# Refining a minibinder on the helical face of a YdcH family protein

The binder covered a helical surface of a YdcH family protein from Nitrospirota, where a tryptophan, a histidine and leucines lay among positively charged side chains. All structures and binding outcomes described here came from computation rather than measurement.

Target sequence: MEREDRVIEMLRQKNWQFRHLEKLHGQLDQSLQEMTRRRVLTPQEEIQKKEFQKKKLAAKDEMTTMIRHFQMGEGADLKSARSNPPLSARGH

Starting minibinder, 89 residues: SVEIELSPEQLEALRRVFEQYAFPQKSSNVARALEILRRARRSGRITLDDDAMDVLFDISIEILVKSPGADTAELEAFLDAAYEAARRQ

Folding the sequences together gives this model.
């Protein structure tokens, strides 16, 4: 857990994609929390909520992949000898 | 830096979204974003350093979250292209 926190901080400083995903995830999370506080949503707002939930999950999944890749690829050195299929295989 | 190839159609759609949405709110960030897109219009490619990425993505995120609509599909296509280009790095 503390080791993962260090990787996250390094990604924030070195990787613009990670910063973008983290910002997107946080702003989607904030919007979802605000929708939940209202308790009553229009049908259009329900659709938007589902879309935001999907985007938030996708952003989280990508960040998790980047964290694991960073841990294995450089400082971890533990499994650097084994290559993984990189290609966050297209989006599904 | 990242190099992104966008069609003229994608560039125009992105430009229109930035002009219509963010211009009244943050003139300096919008001006930088529009300048980046203006240069890309000449070449059909966008070369983005870290500052340019932050500017374009901050505006894109703000639009995605606060102003859903038909134009978000083009923003999402742009973001996908940027992520793909970054993975090649």
């Amino acid at each position: 857990m503390e080791r993962e926190d260090r990787v996250i901080e390094m990604l924030r400083q070195k990787n613009w994609q990670f910063r973008h995903l983290e910002k997107l995830h946080g702003q989607l999370d904030q919007s979802l929390q605000e929708m939940t506080r209202r308790r009553v949503l229009t049908p259009q707002e329900e659709i938007q909520k589902k879309e935001f939930q999907k985007k938030k999950l996708a952003a989280k999944d990508e960040m998790t992949t980047m964290i694991r890749h960073f841990q294995m690829g450089e400082g971890a050195d533990l499994k650097s000898a084994r290559s993984n299929p990189p290609l966050s295989a297209r989006g599904h | 830096s990242v190099e992104i190839e966008l069609s003229p159609e994608q560039l125009e759609a992105l430009r229109r979204v930035f002009e219509q949405y963010a211009f009244p709110q943050k003139s300096s960030n919008v001006a930088r974003a529009l300048e980046i897109l203006r240069r890309a219009r000449r070449s059909g490619r966008i070369t983005l350093d870290d500052d340019a990425m932050d500017v374009l993505f901050d505006i894109s995120i703000e639009i995605l979250v606060k102003s859903p609509g038909a134009d978000t599909a083009e923003l999402e296509a742009f973001l996908d292209a940027a992520y793909e280009a970054a993975r090649r790095q």

The binder's third and fourth helices supplied most of the interface. Its V2, M53, F57, Y83 and A86 gathered around target W16, while its D54, D58 and E76 formed salt bridges with target R19, K23 and K55, respectively. Each step altered the best design so far, called the reference, and was compared with it.

## Along the third helix

Step 1, F57->Y, added a hydroxyl to a binder ring that lay against target W16 and H20. The modelled interaction got weaker. The variant could not be placed reliably on the target, leaving the cause unclear.

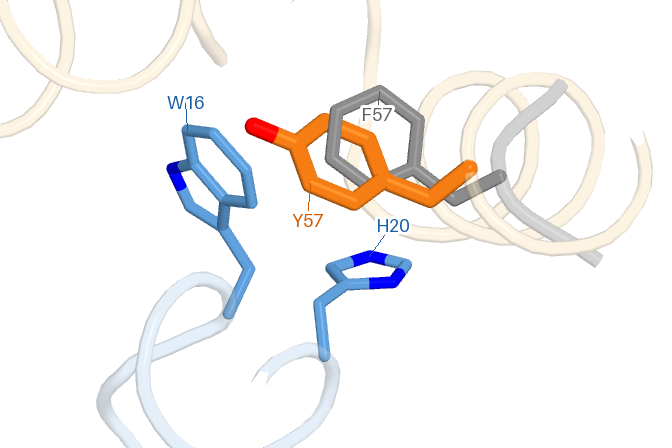
F57->Y beside target W16 and H20, with the old side chain in gray, the new one in orange and target residues in blue. Here and below, any dashes link polar atoms that lie close in one sampled model; the text counts only contacts that most of the models share.

Step 2, V65->D, put an acid where valine had grazed target Q27, L28, S31, Q48 and F52. The change was expected to hurt. No dependable binding arrangement emerged, but a charge may have been poorly suited to the nonpolar L28 and F52.

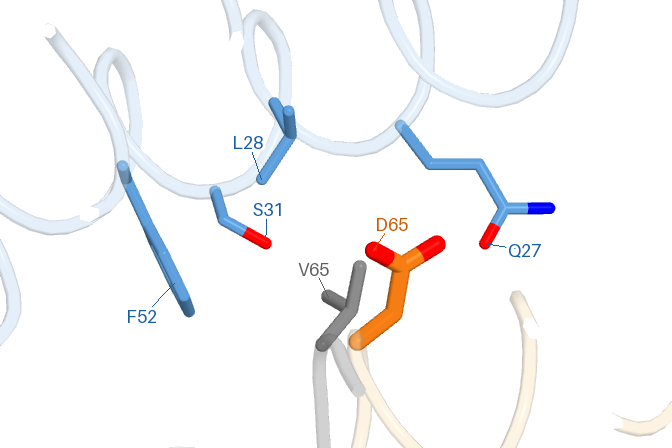
V65->D, laid onto the earlier design's pose, near target Q27, L28, S31 and F52.

In step 3, D54->Q replaced the aspartate paired with target R19 with a longer, neutral amide. The modelled interface deteriorated. The binder's position became uncertain, plausibly because glutamine could not supply the same attraction to arginine.

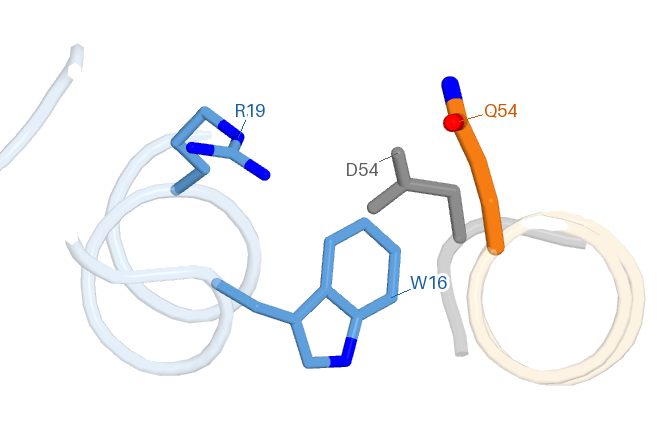
D54->Q with target W16 and R19.

Step 4, V65->R, returned to the valine that skimmed target L28, F52 and their neighbors. This weakened the modelled interaction, again without a trustworthy pose. Since both charges fared poorly, the position probably preferred a nonpolar side chain. The starting design remained the reference.

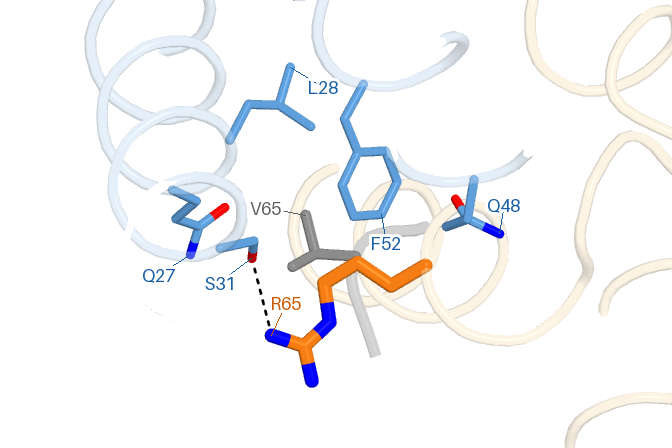
V65->R among target Q27, L28, S31, Q48 and F52.

## From the target's W16 to its F52

Step 5 combined I61->V, shortening a third-helix side chain that rested on target K23, L24 and Q27, with Y83->F, removing the hydroxyl from a fourth-helix ring against target W16, Q17 and L21. The modelled interface improved, and this design became the reference.

Binder V61 kept the same partners, while F83 met target W16, Q17 and H20. The smaller side chains may have let the helices settle together more comfortably, but neither change could be credited alone.

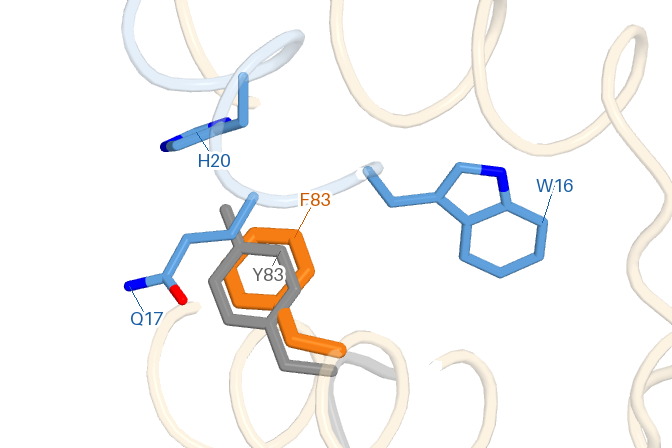
Y83->F with target W16, Q17 and H20, the old binder laid onto the new pose.

Step 6 made L64->Y on the third helix, where leucine had only brushed target H20. The modelled interaction got stronger, and the change was carried forward. The tyrosine lay against target F52 and K55, and binder F83 gained contact with target L24. An aromatic ring can nestle against both another ring and the hydrocarbon stem of a lysine, so the larger residue probably engaged surface that leucine had left uncovered.

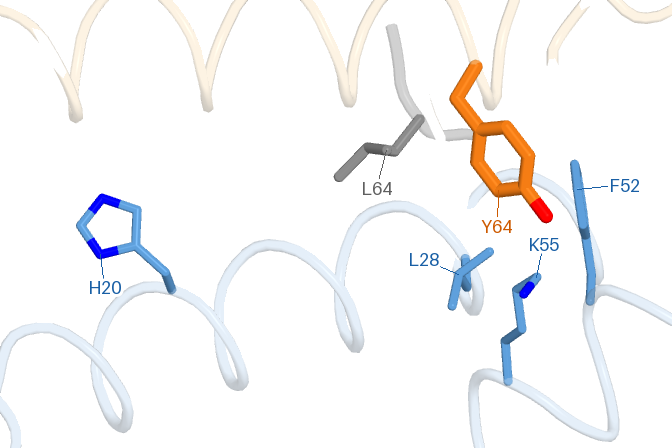
L64->Y with target H20, L28, F52 and K55.

Step 7, F57->N, exchanged the ring against target W16 and H20 for a small polar amide. It was expected to hurt and was not kept.

Binder N57 hydrogen-bonded to the backbone of W16 and still touched H20. Binder D54 traded hydrogen bonds with those residues for a salt bridge to target R19, V61 gained contact with target K23, and F83 lost target L21. In this setting, the new contacts apparently did not repay the lost ones.

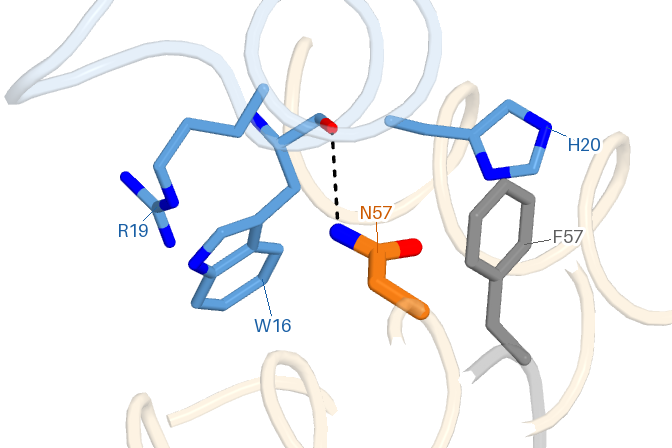
F57->N beside target W16, R19 and H20.

## The rim of the tryptophan site and positions beyond it

Step 8 paired R15->I, at a first-helix position with no lasting target contact, with A82->S, at a fourth-helix alanine touching target W16. The modelled interaction weakened, so the reference stood.

Binder I15 remained uninvolved, and S82 scarcely reached W16. The tryptophan also lost its hydrogen bond with binder D54 and its contact with F57, while binder F83 parted from target H20. A hydroxyl may have unsettled this cluster, although the change at position 15 could also have contributed.

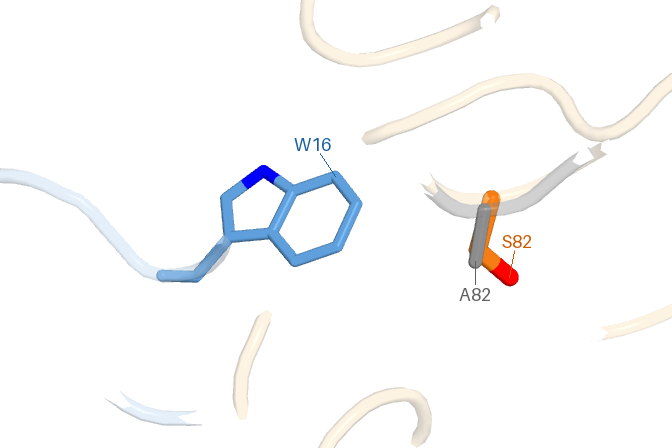
A82->S next to target W16, the old binder laid onto the new pose.

Step 9 made S28->P in the second helix and S67->Q in a loop, neither serine having steadily touched the target, together with A82->S beside target W16. The modelled interface deteriorated sharply, and all were discarded.

Binder P28 and Q67 found no steady partners, and S82 only grazed W16. Binder D54, F57 and F83 lost their hold on that tryptophan, though D54 paired with target R19. Proline can disrupt a helix, which might explain the larger setback, but its effect was not isolated.

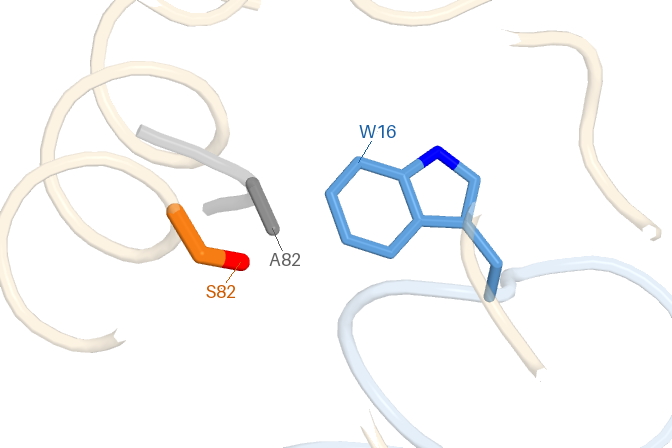
A82->S and target W16.

## Across the third and fourth helices

Step 10 brought together F57->N, at the ring against target W16 and H20, and E62->D and E74->P, at glutamates with no consistent target contact. The combination was expected to help and became the reference.

The binder shifted, with N57 touching W16 and H20 and hydrogen-bonding to the histidine, D62 just reaching target Q27, and P74 making no steady contact. The backbone of binder M53 gained a hydrogen bond to W16, D54 paired with target R19, and V61 met target K23. Binder V2, D54 and F83 gave up contacts with target W16, H20 and L21, respectively. Because F57->N alone had been unfavorable, one or both companions probably made the difference, perhaps by repositioning the helices.

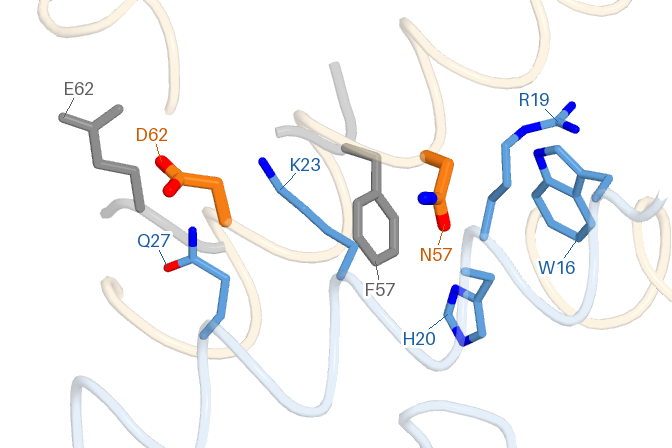
F57->N and E62->D with target W16, R19, H20, K23 and Q27.

Step 11, E76->R, reversed the charge of a fourth-helix residue that now only skimmed L87 and S88 near the target's C terminus. The modelled interaction became much weaker, and glutamate stayed. Arginine found no stable partner, the binder moved, and its Y64 lost a hydrogen bond to target K55. A disturbance around that lysine may have contributed.

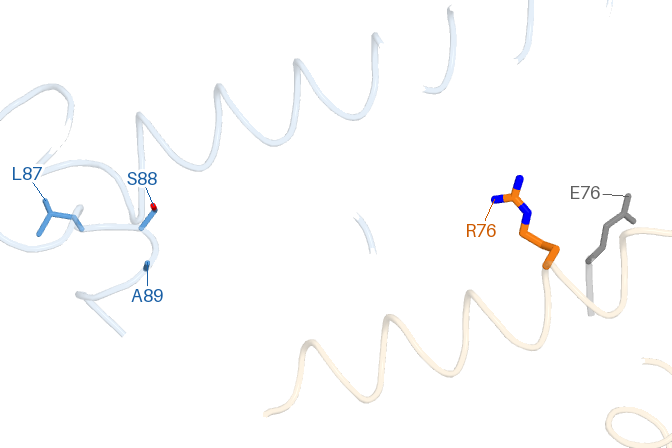
E76->R near target L87, S88 and A89.

Step 12 joined L79->D, at a leucine against target W16, H20 and L87, with A82->V, at the alanine against W16. The pair was expected to hurt and was dropped.

Binder D79 retained only L87, while V82 still touched W16. Binder V2 regained W16, but M53 lost its hydrogen bond there, and N57 lost its W16 contact and its hydrogen bond to target H20. Aspartate probably covered these rings poorly, although valine's added bulk may have shared the blame.

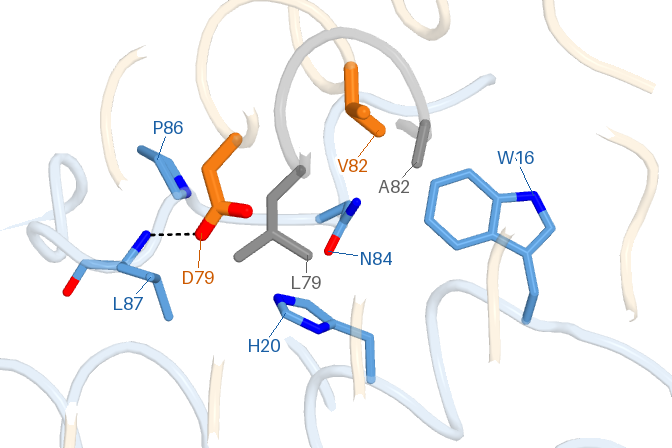
L79->D and A82->V with target W16, H20, N84, P86 and L87.

In step 13, A82->I enlarged the alanine beside target W16, with nothing else changed. The modelled interface deteriorated, leaving the reference in place. Isoleucine still touched W16, but the binder shifted: its P68 met target Q48, its D50 lost a salt bridge to target R19, and its Y64 separated from target K55. A bulky residue here seemed to fit only at the expense of contacts elsewhere.

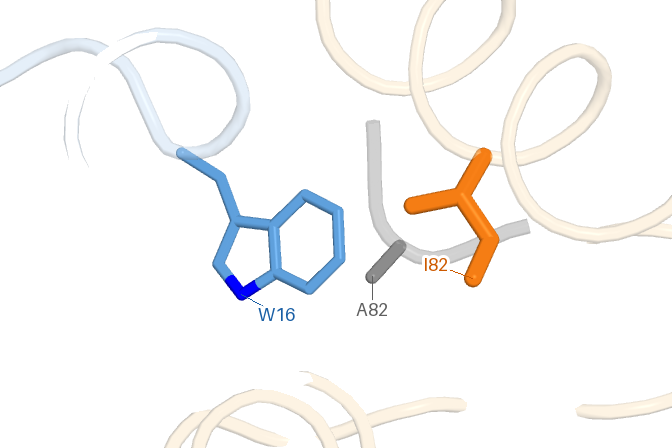
A82->I against target W16.

## Opposite the target's R19

Step 14 made D50->N and D54->N, neutralizing third-helix aspartates paired with target R19, along with E84->D at a position without regular target contact. The modelled interaction got far weaker, and none was kept.

Binder N50 hardly reached R19, N54 held it by a hydrogen bond, and D84 stayed uninvolved. The backbone of binder M53 also lost its hydrogen bond to target W16. The changes could not be separated, but together with D54->Q they suggested that an amide was a poor substitute for negative charge near this arginine.

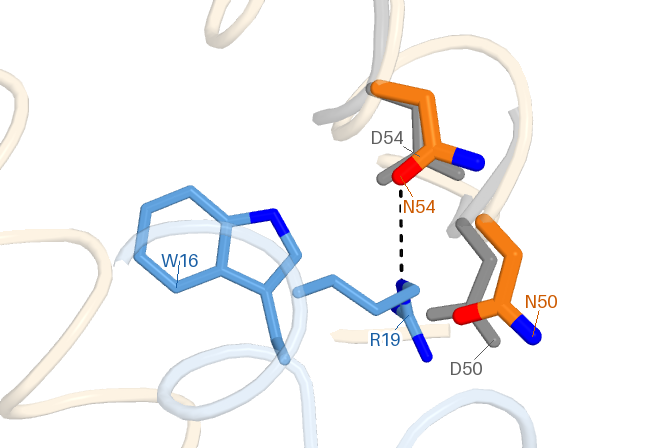
D50->N and D54->N with target W16 and R19.

## Along the fourth helix

Step 15, F83->Y, restored the hydroxyl to the ring lying against target W16, Q17 and H20. The modelled interaction was essentially unchanged, and the reference kept phenylalanine. Tyrosine retained only Q17 of those partners, and binder M53 lost its backbone hydrogen bond to W16. Either ring evidently served here, a reason for caution in crediting step 5 to Y83->F.

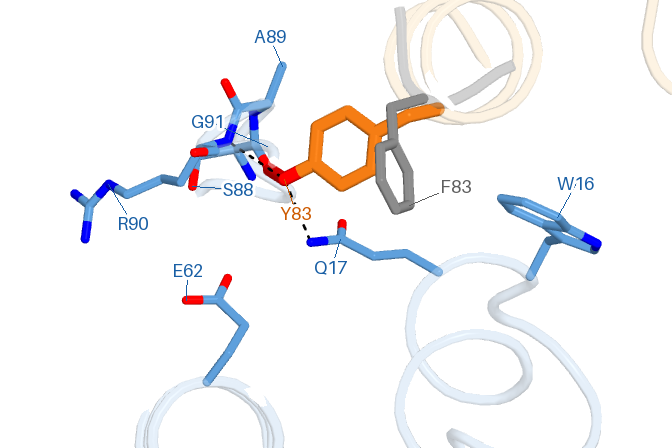
F83->Y with target residues including W16, Q17, E62 and R90.

Step 16, E76->K, placed lysine where glutamate lightly touched target L87 and S88. The modelled interface held about level, so the reference stayed. Lysine made no persistent target contact. Positive charge alone therefore could not explain the result with arginine, whose larger, flat end group may have mattered.

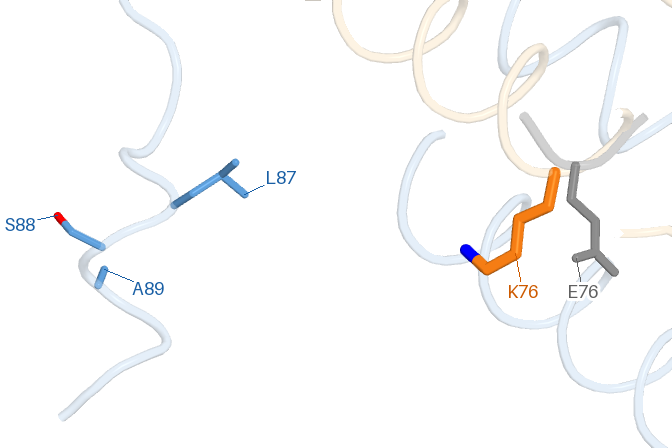
E76->K near target L87, S88 and A89.

Step 17, F78->Y, added a hydroxyl to a ring with no sustained target contact. The modelled interface improved greatly, and the change was kept. Tyrosine likewise made no steady contact. Binder A86 gained contact with target W16, while M53 lost its hydrogen bond there and N57 lost both its W16 contact and its hydrogen bond to target H20. These contacts did not explain so large a gain; an effect within the binder's own fold was one possibility.

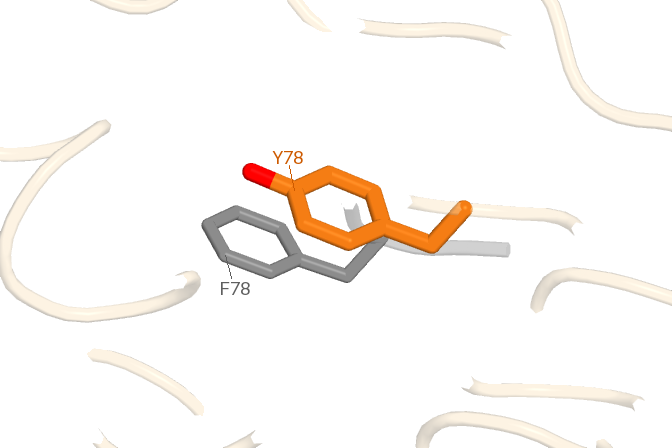
F78->Y, with no target residue close enough to be drawn.

## The interface as a whole

The best design came from step 17 and carried F57->N, I61->V, E62->D, L64->Y, E74->P, F78->Y and Y83->F. Its modelled interaction was far stronger than the starting design's, and its interface was predicted with confidence.

Final sequence: SVEIELSPEQLEALRRVFEQYAFPQKSSNVARALEILRRARRSGRITLDDDAMDVLNDISVDIYVKSPGADTAPLEAYLDAAFEAARRQ

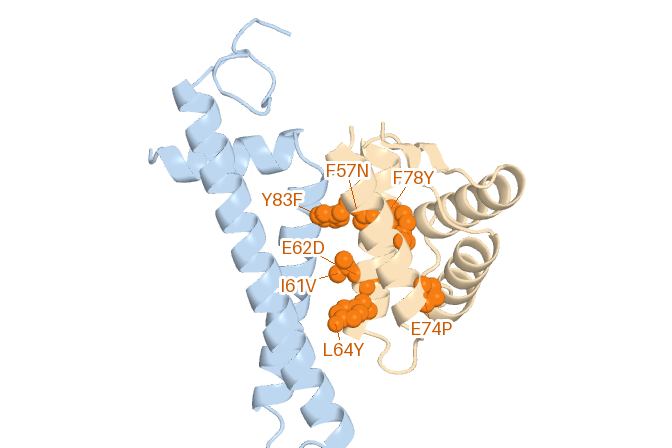
The whole final complex, with the target in pale blue, the binder in pale orange and side chains that differ from the start as orange spheres.

The predictions favored a largely nonpolar cradle for target W16 and H20, built from binder M53, L79, A86 and an aromatic ring at 83, with a small alanine at 82. Asparagine at 57 lay against H20 but was favored only when introduced with D62 and P74. Farther along, compact valines at binder 61 and 65 covered target K23, L24, Q27 and L28, and tyrosine at 64 reached target F52 and K55. Tyrosine was also preferred at binder 78, outside the contact surface.

Acids at binder 50 and 54 matched target R19, and D58 matched target K23. Binder E76 paired with target K55, although lysine had been tolerated in its place. The predictions argued against tyrosine at 57, either charge at 65, arginine at 76, bulk at 82 and neutralizing the acids facing R19. Aspartate at 79 and serine at 82 also looked unfavorable, though they were tried only alongside other changes.